# Designing a Minibinder Against the Ribonuclease P Protein Component

The target is the ribonuclease P protein component from Bacillota.

Target sequence: MERMRRRADFRRCYRNGQKLGGRWMVLHLLARHAEGPGVLRVGFTVSRRVGKAVVRNRVKRRLRESLRRWVMGLSLAGDLVVAARPPAAGASYGDLDEEMGRLLRKAVRLGGAQRGGEGEGPV

Starting binder, 64 residues: QKRKYNNVLSGKNKKGETIVFYIYLEDGKIIIEFKHDGKKYEFIIPEKDADNLFDITLALLKQL

Structure prediction before any mutation:
Amino acid sequence: MERMRRRADFRRCYRNGQKLGGRWMVLHLLARHAEGPGVLRVGFTVSRRVGKAVVRNRVKRRLRESLRRWVMGLSLAGDLVVAARPPAAGASYGDLDEEMGRLLRKAVRLGGAQRGGEGEGPV
Amino acid sequence: QKRKYNNVLSGKNKKGETIVFYIYLEDGKIIIEFKHDGKKYEFIIPEKDADNLFDITLALLKQL
Repeated sequence: MERMRRRADFRRCYRNGQKLGGRWMVLHLLARHAEGPGVLRVGFTVSRRVGKAVVRNRVKRRLRESLRRWVMGLSLAGDLVVAARPPAAGASYGDLDEEMGRLLRKAVRLGGAQRGGEGEGPV
Repeated sequence: QKRKYNNVLSGKNKKGETIVFYIYLEDGKIIIEFKHDGKKYEFIIPEKDADNLFDITLALLKQL
């Protein structure tokens, strides 16, 4: 799991990625179709609507910790942006972690279906 | 030449070996393709079982 650093990469995920929304977060996944063990590049977005800097840093840290735990066993390949929604400020870690797992399972189920099959048929 | 993969998953088995799983949808089936010990394997599930894909793939990894 590597850190996503460039704004262009975040923007690409927002534009072209599969969007998976929950109560406390939204995942934007841009799946990679290259052969071999892929790297998951990860970015976190916590808007100022979530709270003050201390609150935003806590939410970001919790989301990063939860994602790391879920992808330790079995990792996706591609670019992933995790965007906190404002209610995340009041959520427990357990609630954030449960939703992270639910959205990741959905991401794996759906894959890059829209991207991979757009020109060649349904996925 | 193969079609594009819909998803690529990877993880380490109990021996610390990296296993790469190539996932694609073909003819109403989900194909989980991987190599282990120089052999190529395919594990096939019906598309209706897609909700379990992560858990199935993780179970395969634990057996390798």

Every structure here is a computed model, and whether a change strengthens, weakens or preserves binding is likewise judged by computation, not measured.

## The first strands and the loop before the helix

With Asn7Phe, Leu25Lys and Ala50Ser, the binder is predicted to bind the target more tightly. In the first strand, Asn7 hydrogen-bonds through its side chain to the backbone of the target's Val108 and rests on Gly111. Phe7 instead lies across the target's Leu76, Ala107, Val108, Arg109 and Leu110, probably a better match for a largely greasy patch. In the loop before the helix, Ala50 sits against the target's Arg109, while Ser50 hydrogen-bonds to the backbone of Leu110. Lys25, in the second strand, lies near the target's Arg115, a like charge that offers no obvious help. The three changes arrive together, so none can be credited alone. All three enter the working design.

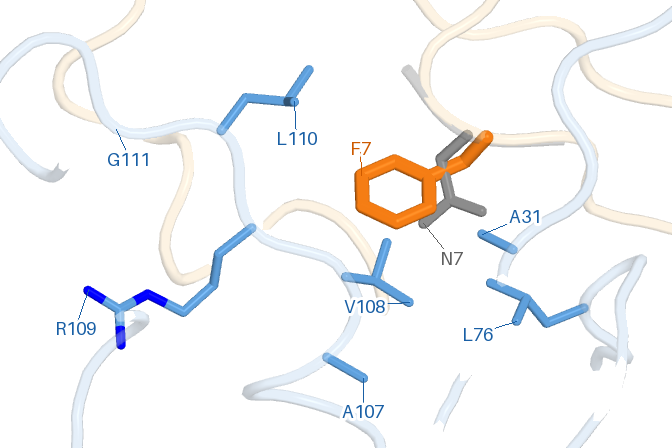
Asn7Phe, with the old side chain gray, the new one orange and the target's Ala31, Leu76, Ala107, Val108, Arg109, Leu110 and Gly111 blue. These views use one predicted model apiece and draw its polar contacts as dashes; some don't hold up in repeat predictions, and the text doesn't count them.

Incorporating Val8Pro, Val20Ile and Ile30Glu is predicted to reduce affinity. In the first strand, Val8 shares a backbone hydrogen bond with the target's Ala77; Pro8 keeps only glancing contacts. Ile20, in the second strand, still covers the target's Pro37 and adds Gly36. In the third strand, Ile30 rests on the target's Leu110, whereas Glu30 touches nothing steadily. The whole binder also shifts. Proline has no backbone N–H to offer, which may contribute, but the three changes are not separated. The working design stays as it was.

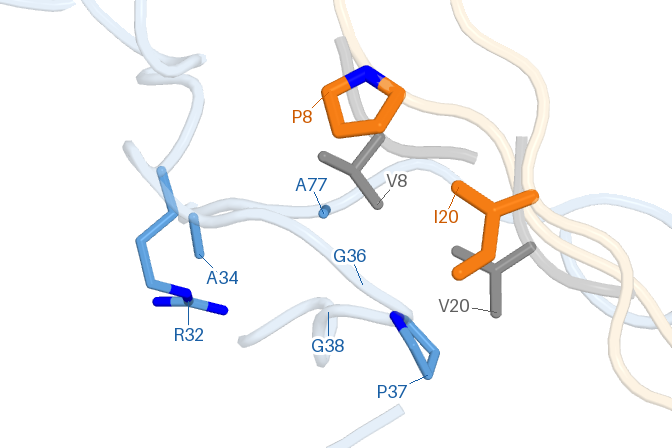
Val8Pro and Val20Ile, with the target's Arg32, Ala34, Gly36, Pro37, Gly38 and Ala77.

For the variant Tyr5Asp with Val20Leu, target affinity is predicted to be lower than that of the working design. Tyr5, in the loop leading into the first strand, makes a backbone hydrogen bond to the target's His33. Asp5 loses it and only brushes Leu110. Leu20 merely grazes Gly36, where Val20 covers Pro37, and Tyr22 lets go of the target's Glu35. A small charged side chain probably replaces the aromatic ring poorly, though Val20Leu may share the blame. Neither change is kept.

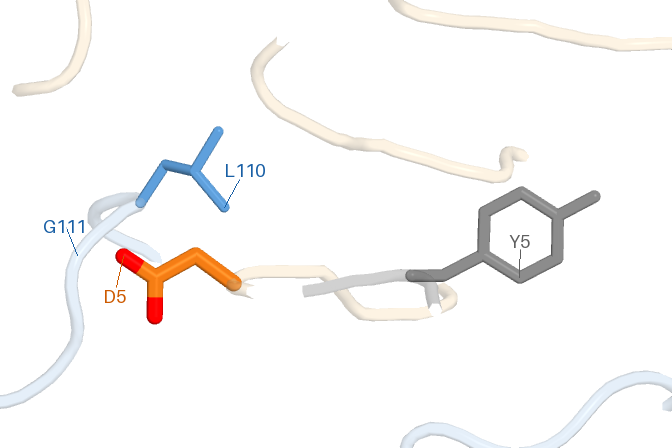
Tyr5Asp, with the old binder laid onto the new pose and the target's Leu110 and Gly111.

## The start of the helix and the strands beside it

With Asp51Glu and Thr57Tyr, the binder is predicted to bind the target far less tightly. In the working design, Asp51, in the loop before the helix, forms a salt bridge with the target's Arg109, and Thr57, on the helix, sits against Leu74. The model finds no reliable placement for the new version, so there are no new contacts to compare. Tyrosine is much larger than threonine and may not fit, but this pair cannot show which change matters. The working design is unchanged.

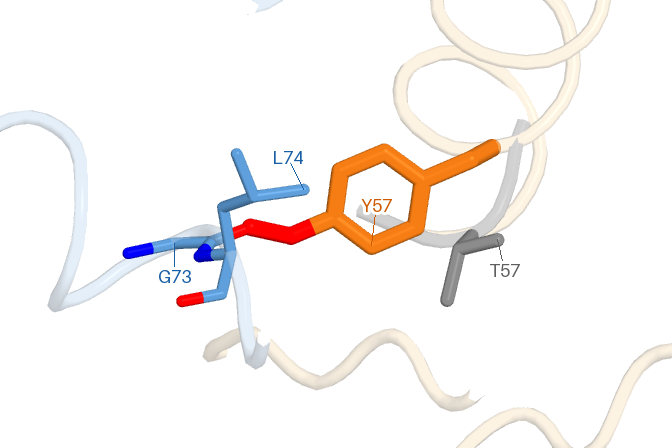
Thr57Tyr, with the target's Gly73 and Leu74.

Incorporating Tyr5Phe, Leu9Met and Leu58Tyr is predicted to reduce affinity. Phe5 loses the backbone hydrogen bond to the target's His33. Met9, in the first strand, keeps Leu9's contacts with Leu74, Leu76 and Val108. On the helix, Tyr58 stays on Leu74 and adds Gly73, but neighboring Phe54 comes away from the target's Arg105 and Val108. The bulkier Tyr58 may crowd that neighbor, although the trio leaves this open. All three changes are dropped.

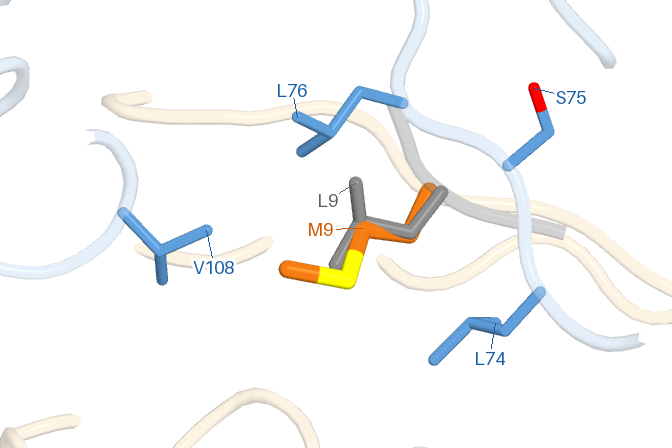
Leu9Met, with the target's Leu74, Ser75, Leu76 and Val108.

For the variant Tyr22Gln, target affinity is predicted to be lower than that of the working design. In the second strand, Tyr22 rests on the target's Glu35 while its side chain hydrogen-bonds to the backbone of Gly36. Gln22 still makes a hydrogen bond, now to the backbone of Glu35, and nearby binder residues pick up contacts with Ala34 and Pro37. Ser50, however, loses its hydrogen bond to Leu110. Glutamine can replace the polar contact but not the aromatic surface, a plausible reason for the drop. Tyr22 remains.

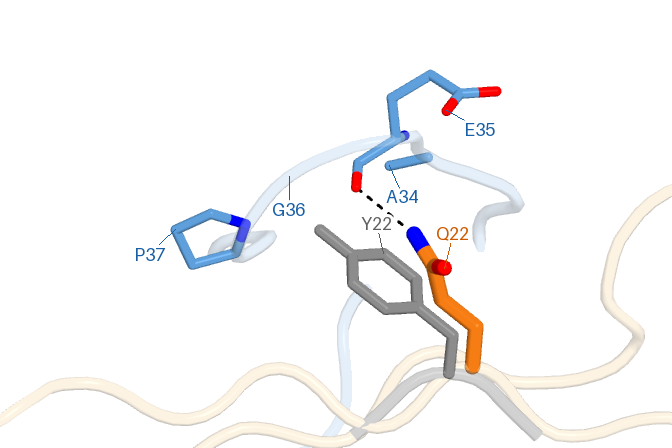
Tyr22Gln, with the target's Ala34, Glu35, Gly36 and Pro37.

## The helix face and the sheet behind it

With Leu53Ile and Thr57Met, the binder is predicted to bind the target far less tightly. Leu53 opens the helix and sits on the target's Val108 and Leu110; Thr57 lies against Leu74. Again the model gives no trustworthy placement. Both replacements are hydrophobic, so greasiness alone is apparently not enough here, and side-chain shape may matter. The working design keeps Leu53 and Thr57.

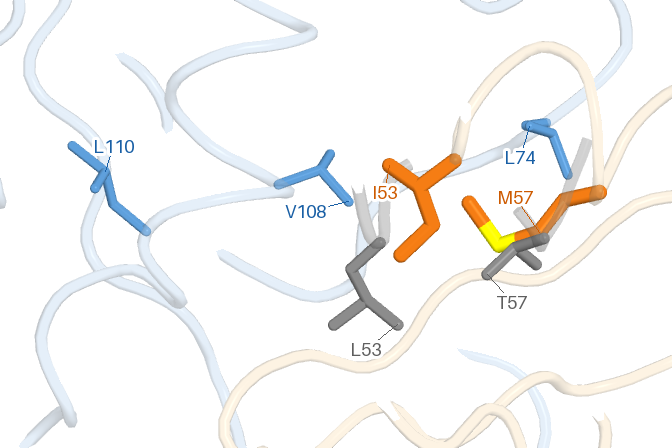
Leu53Ile and Thr57Met, with the target's Leu74, Val108 and Leu110.

Incorporating Phe43Leu is predicted to boost affinity. Position 43, in the fourth strand, has no steady contact with the target before or after. The differences appear elsewhere: Ser50 trades its side-chain hydrogen bond for a backbone-to-backbone one with the target's Leu110, Leu53 reaches Arg109, and Phe21 leaves Leu74. These mixed shifts do not clearly explain the gain, which may be indirect. Leu43 joins the working design.

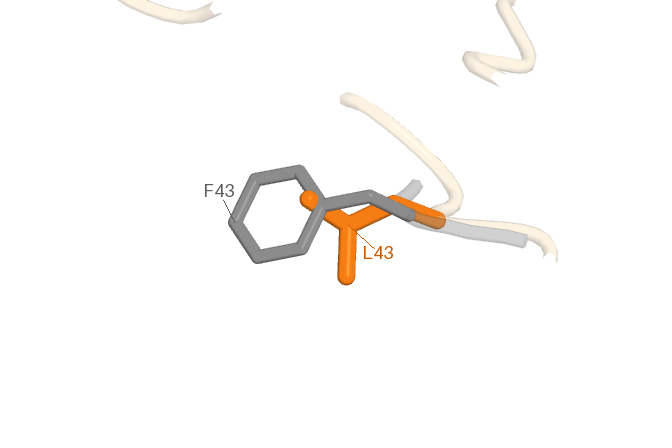
Phe43Leu, with no target residue close enough to be drawn.

For the variant Thr57Val with Leu61Val, target affinity is predicted to be lower than that of the working design. Val57 still rests on the target's Leu74, and position 61, farther along the helix, makes only slight contact either way. Some contacts appear, including Phe54 on Trp70, but Ser50 loses its backbone hydrogen bond with Leu110, Leu53 leaves Arg109 and Val20 leaves Pro37. Those losses may outweigh the gains; which change causes them is unresolved. Neither is carried forward.

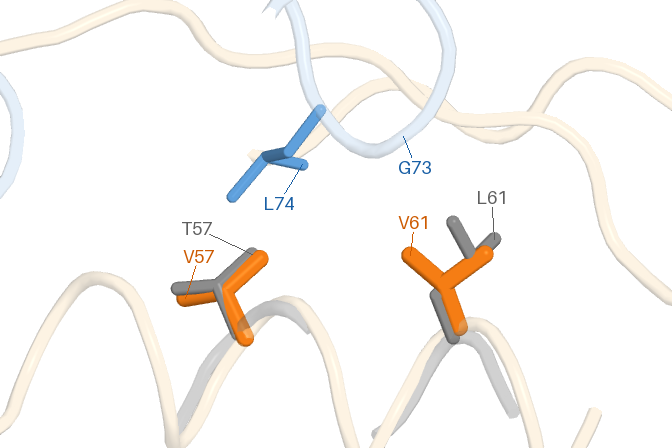
Thr57Val and Leu61Val, with the target's Gly73 and Leu74.

With Asp37Lys and Phe54Trp, the binder is predicted to bind the target more tightly. Position 37 is in a loop with no steady target contact before or after. On the helix, Phe54 and Trp54 both lie against the target's Leu74, Arg105 and Val108. A broad aromatic ring plausibly suits this mix of greasy and charged neighbors, but the unchanged contacts do not show where the gain arises. Lys37 and Trp54 both enter the working design.

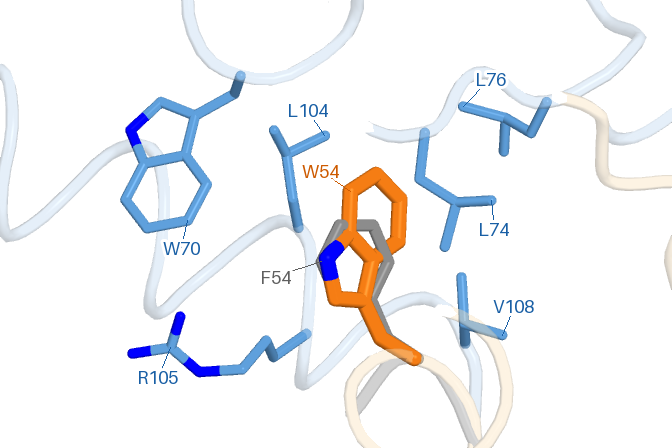
Phe54Trp, with the target's Trp70, Leu74, Leu76, Leu104, Arg105 and Val108.

Incorporating Lys2Arg and Asp55Glu is predicted to reduce affinity. Arg2, near the start of the chain, gains a faint contact with the target's Glu35. On the helix, Asp55 only skims Arg105, while the longer Glu55 forms a full salt bridge with it. The listed contacts improve, so they do not explain the result. The working design is retained.

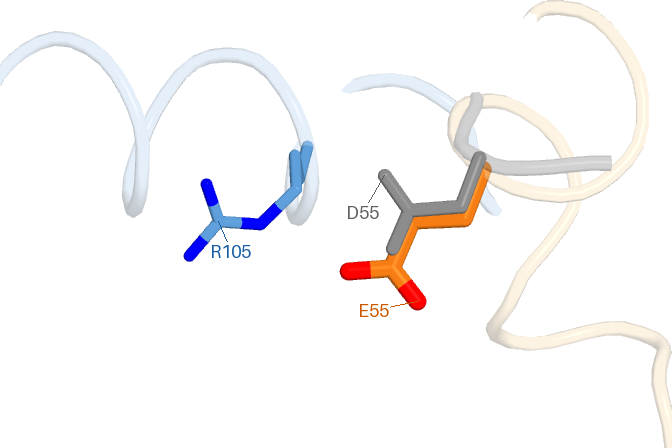
Asp55Glu, with the target's Arg105.

For the variant Phe7Trp, Leu53Tyr and Leu61Ala, target affinity is predicted to be far lower than that of the working design. Phe7 sits on the target's Ala107, Val108 and Leu110, Leu53 on Arg109 and Leu110, and Leu61 just reaches Gly73 and Leu74. With the changes, no dependable placement emerges. Two side chains grow and one shrinks, so a poor fit is plausible, but the culprit cannot be identified. All three are set aside.

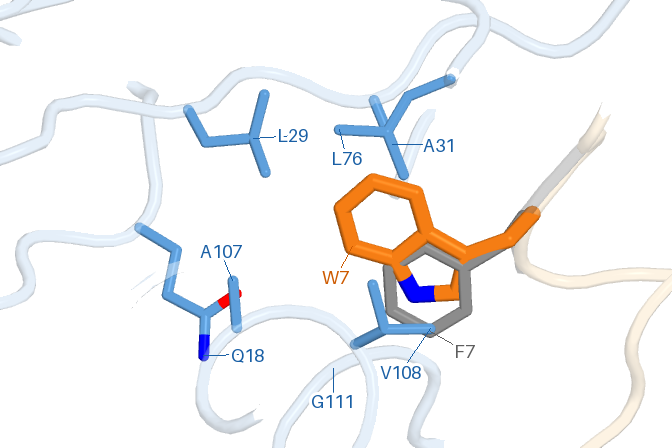
Phe7Trp, with the target's Gln18, Leu29, Ala31, Leu76, Ala107, Val108 and Gly111.

## The N-terminal loop

With Lys4Met, the binder is predicted to bind the target just as tightly. Neither side chain has a steady target contact, which fits a position that contributes little. The working design keeps Lys4.

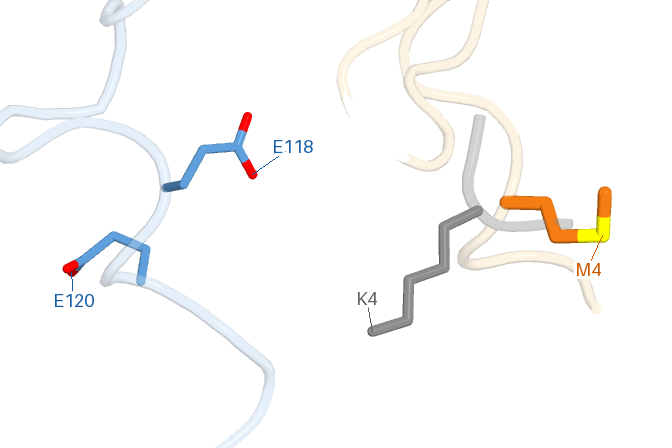
Lys4Met, with the target's Glu118 and Glu120.

Incorporating Tyr5Phe alone is not predicted to alter affinity. Tyr5 now rests on the target's His33; Phe5 hydrogen-bonds to His33 through its backbone and covers Ala34 and Glu35. The ring is common to both, so tyrosine's hydroxyl seems dispensable. Tyr5 stays in place.

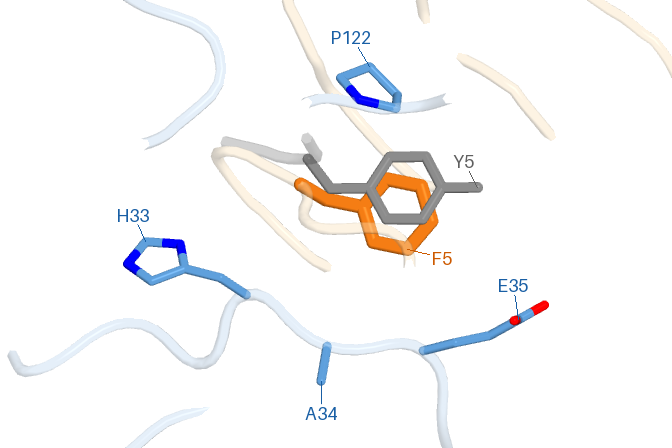
Tyr5Phe, with the target's His33, Ala34, Glu35 and Pro122.

## The helix and its approach

For the variant Leu53Phe, target affinity is predicted to be far lower than that of the working design. Leu53 covers the target's Arg109 and Leu110; Phe53 moves to Val108, and Ser50 loses its backbone hydrogen bond with Leu110. The larger ring probably fits poorly at this close junction. Leu53 is kept.

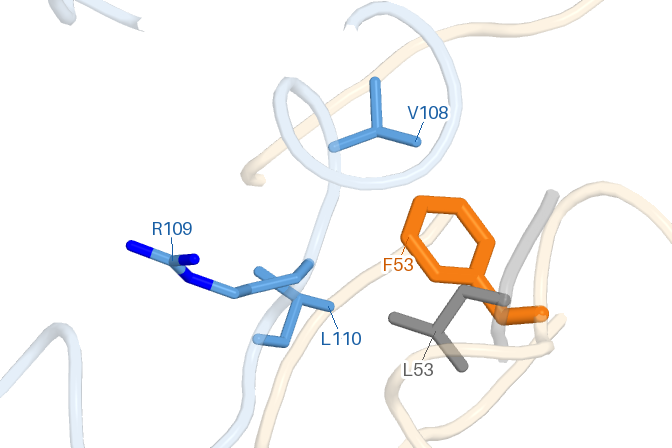
Leu53Phe, with the target's Val108, Arg109 and Leu110.

With Trp54Tyr, the binder is predicted to bind the target just as tightly. Both rings contact the target's Leu74, Arg105 and Val108, suggesting that a large aromatic matters more than tryptophan itself. Trp54 remains.

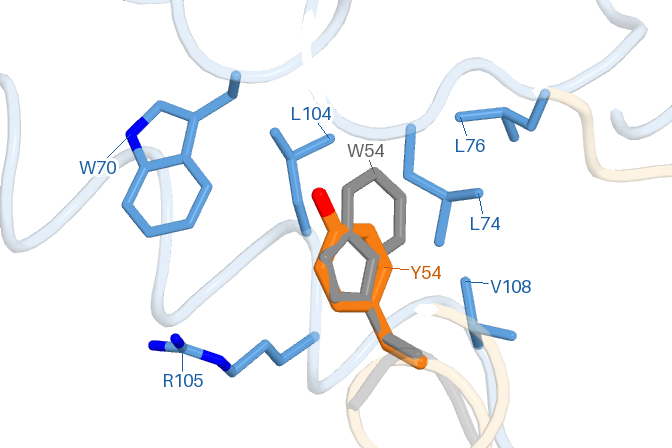
Trp54Tyr, with the target's Trp70, Leu74, Leu76, Leu104, Arg105 and Val108.

Incorporating Lys2Ala and Asp51Glu is predicted to reduce affinity. Position 2 has no steady contact either way. Glu51 still rests on the target's Arg109, but Ser50 next door loses its backbone hydrogen bond with Leu110. The charge is unchanged, so glutamate's extra length may disturb the loop. The working design stands.

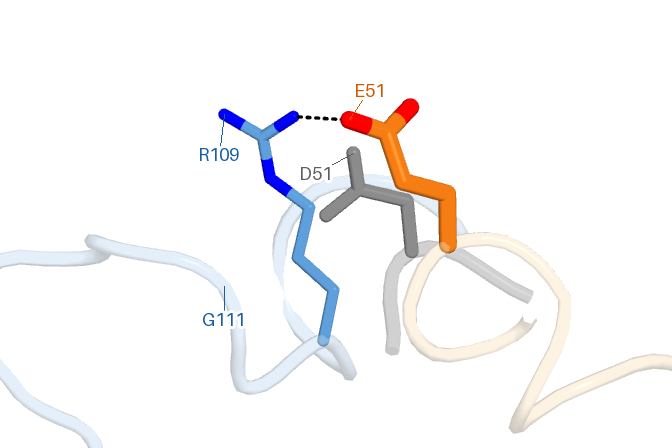
Asp51Glu, with the target's Arg109 and Gly111.

For the variant Lys2Glu with Asp55Ser, target affinity is predicted to be lower than that of the working design. Glu2, like Lys2, finds no steady partner, and Ser55 skims the target's Arg105 much as Asp55 does. Losing a negative charge near that arginine may hurt, though the contacts barely change. Neither change is adopted.

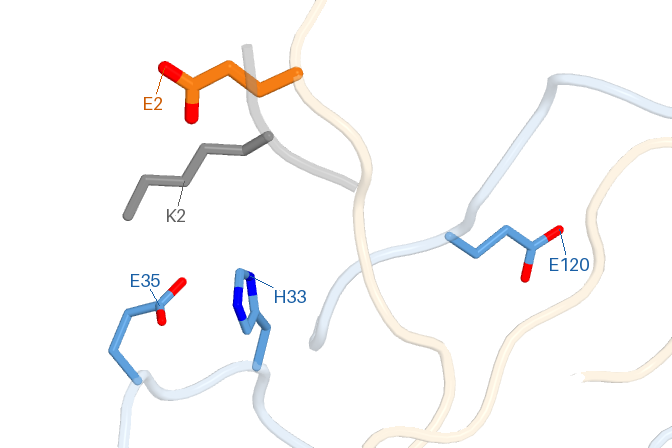
Lys2Glu, with the target's His33, Glu35 and Glu120.

## What this target wants from a binder

The best design overall is the working design with Phe7, Lys25, Lys37, Leu43, Ser50 and Trp54, predicted to bind far better than the starting binder.

Final binder: QKRKYNFVLSGKNKKGETIVFYIYKEDGKIIIEFKHKGKKYELIIPEKDSDNLWDITLALLKQL

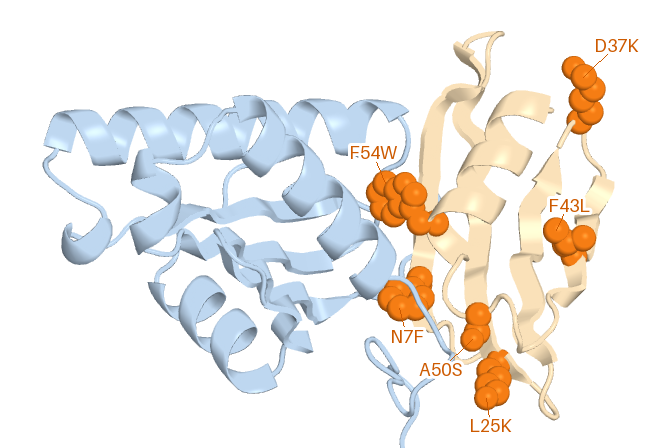
The whole final complex, with the target pale blue, the binder pale orange and the side chains that differ from the start shown as orange spheres.

The predictions favor a greasy first strand held by backbone hydrogen bonds. Phe7 covers the target's Ala107, Val108 and Leu110, Leu9 covers Leu74 and Leu76, and residues 8 and 10 pair with Ala77 and Ser75. Proline at 8 is best avoided, though it was tried only in company. Position 5 favors an aromatic, with tyrosine and phenylalanine about equal, and Tyr22 is preferred to glutamine. Val20 and Ile30 suit their greasy surroundings, but their replacements were never tested alone.

At the approach to the helix, Ser50 bonds to Leu110 through its backbone, and several weaker candidates lose that link. Asp51 faces Arg109; glutamate there appears only in weaker combinations. Leu53 is the most sensitive position: phenylalanine alone brings a large predicted loss, and isoleucine and tyrosine appear only in combinations that fare as badly. Position 54 wants a large aromatic against Leu74, Arg105 and Val108. Thr57 and Leu58 meet Leu74, and every combination replacing either one is predicted to be weaker. Asp55 is also best left alone, since a stronger salt bridge did not bring a better prediction.

Two cautions follow. Added bulk or a new salt bridge is no guarantee of tighter predicted binding, and a residue that never touches the target, such as Leu43, can still matter.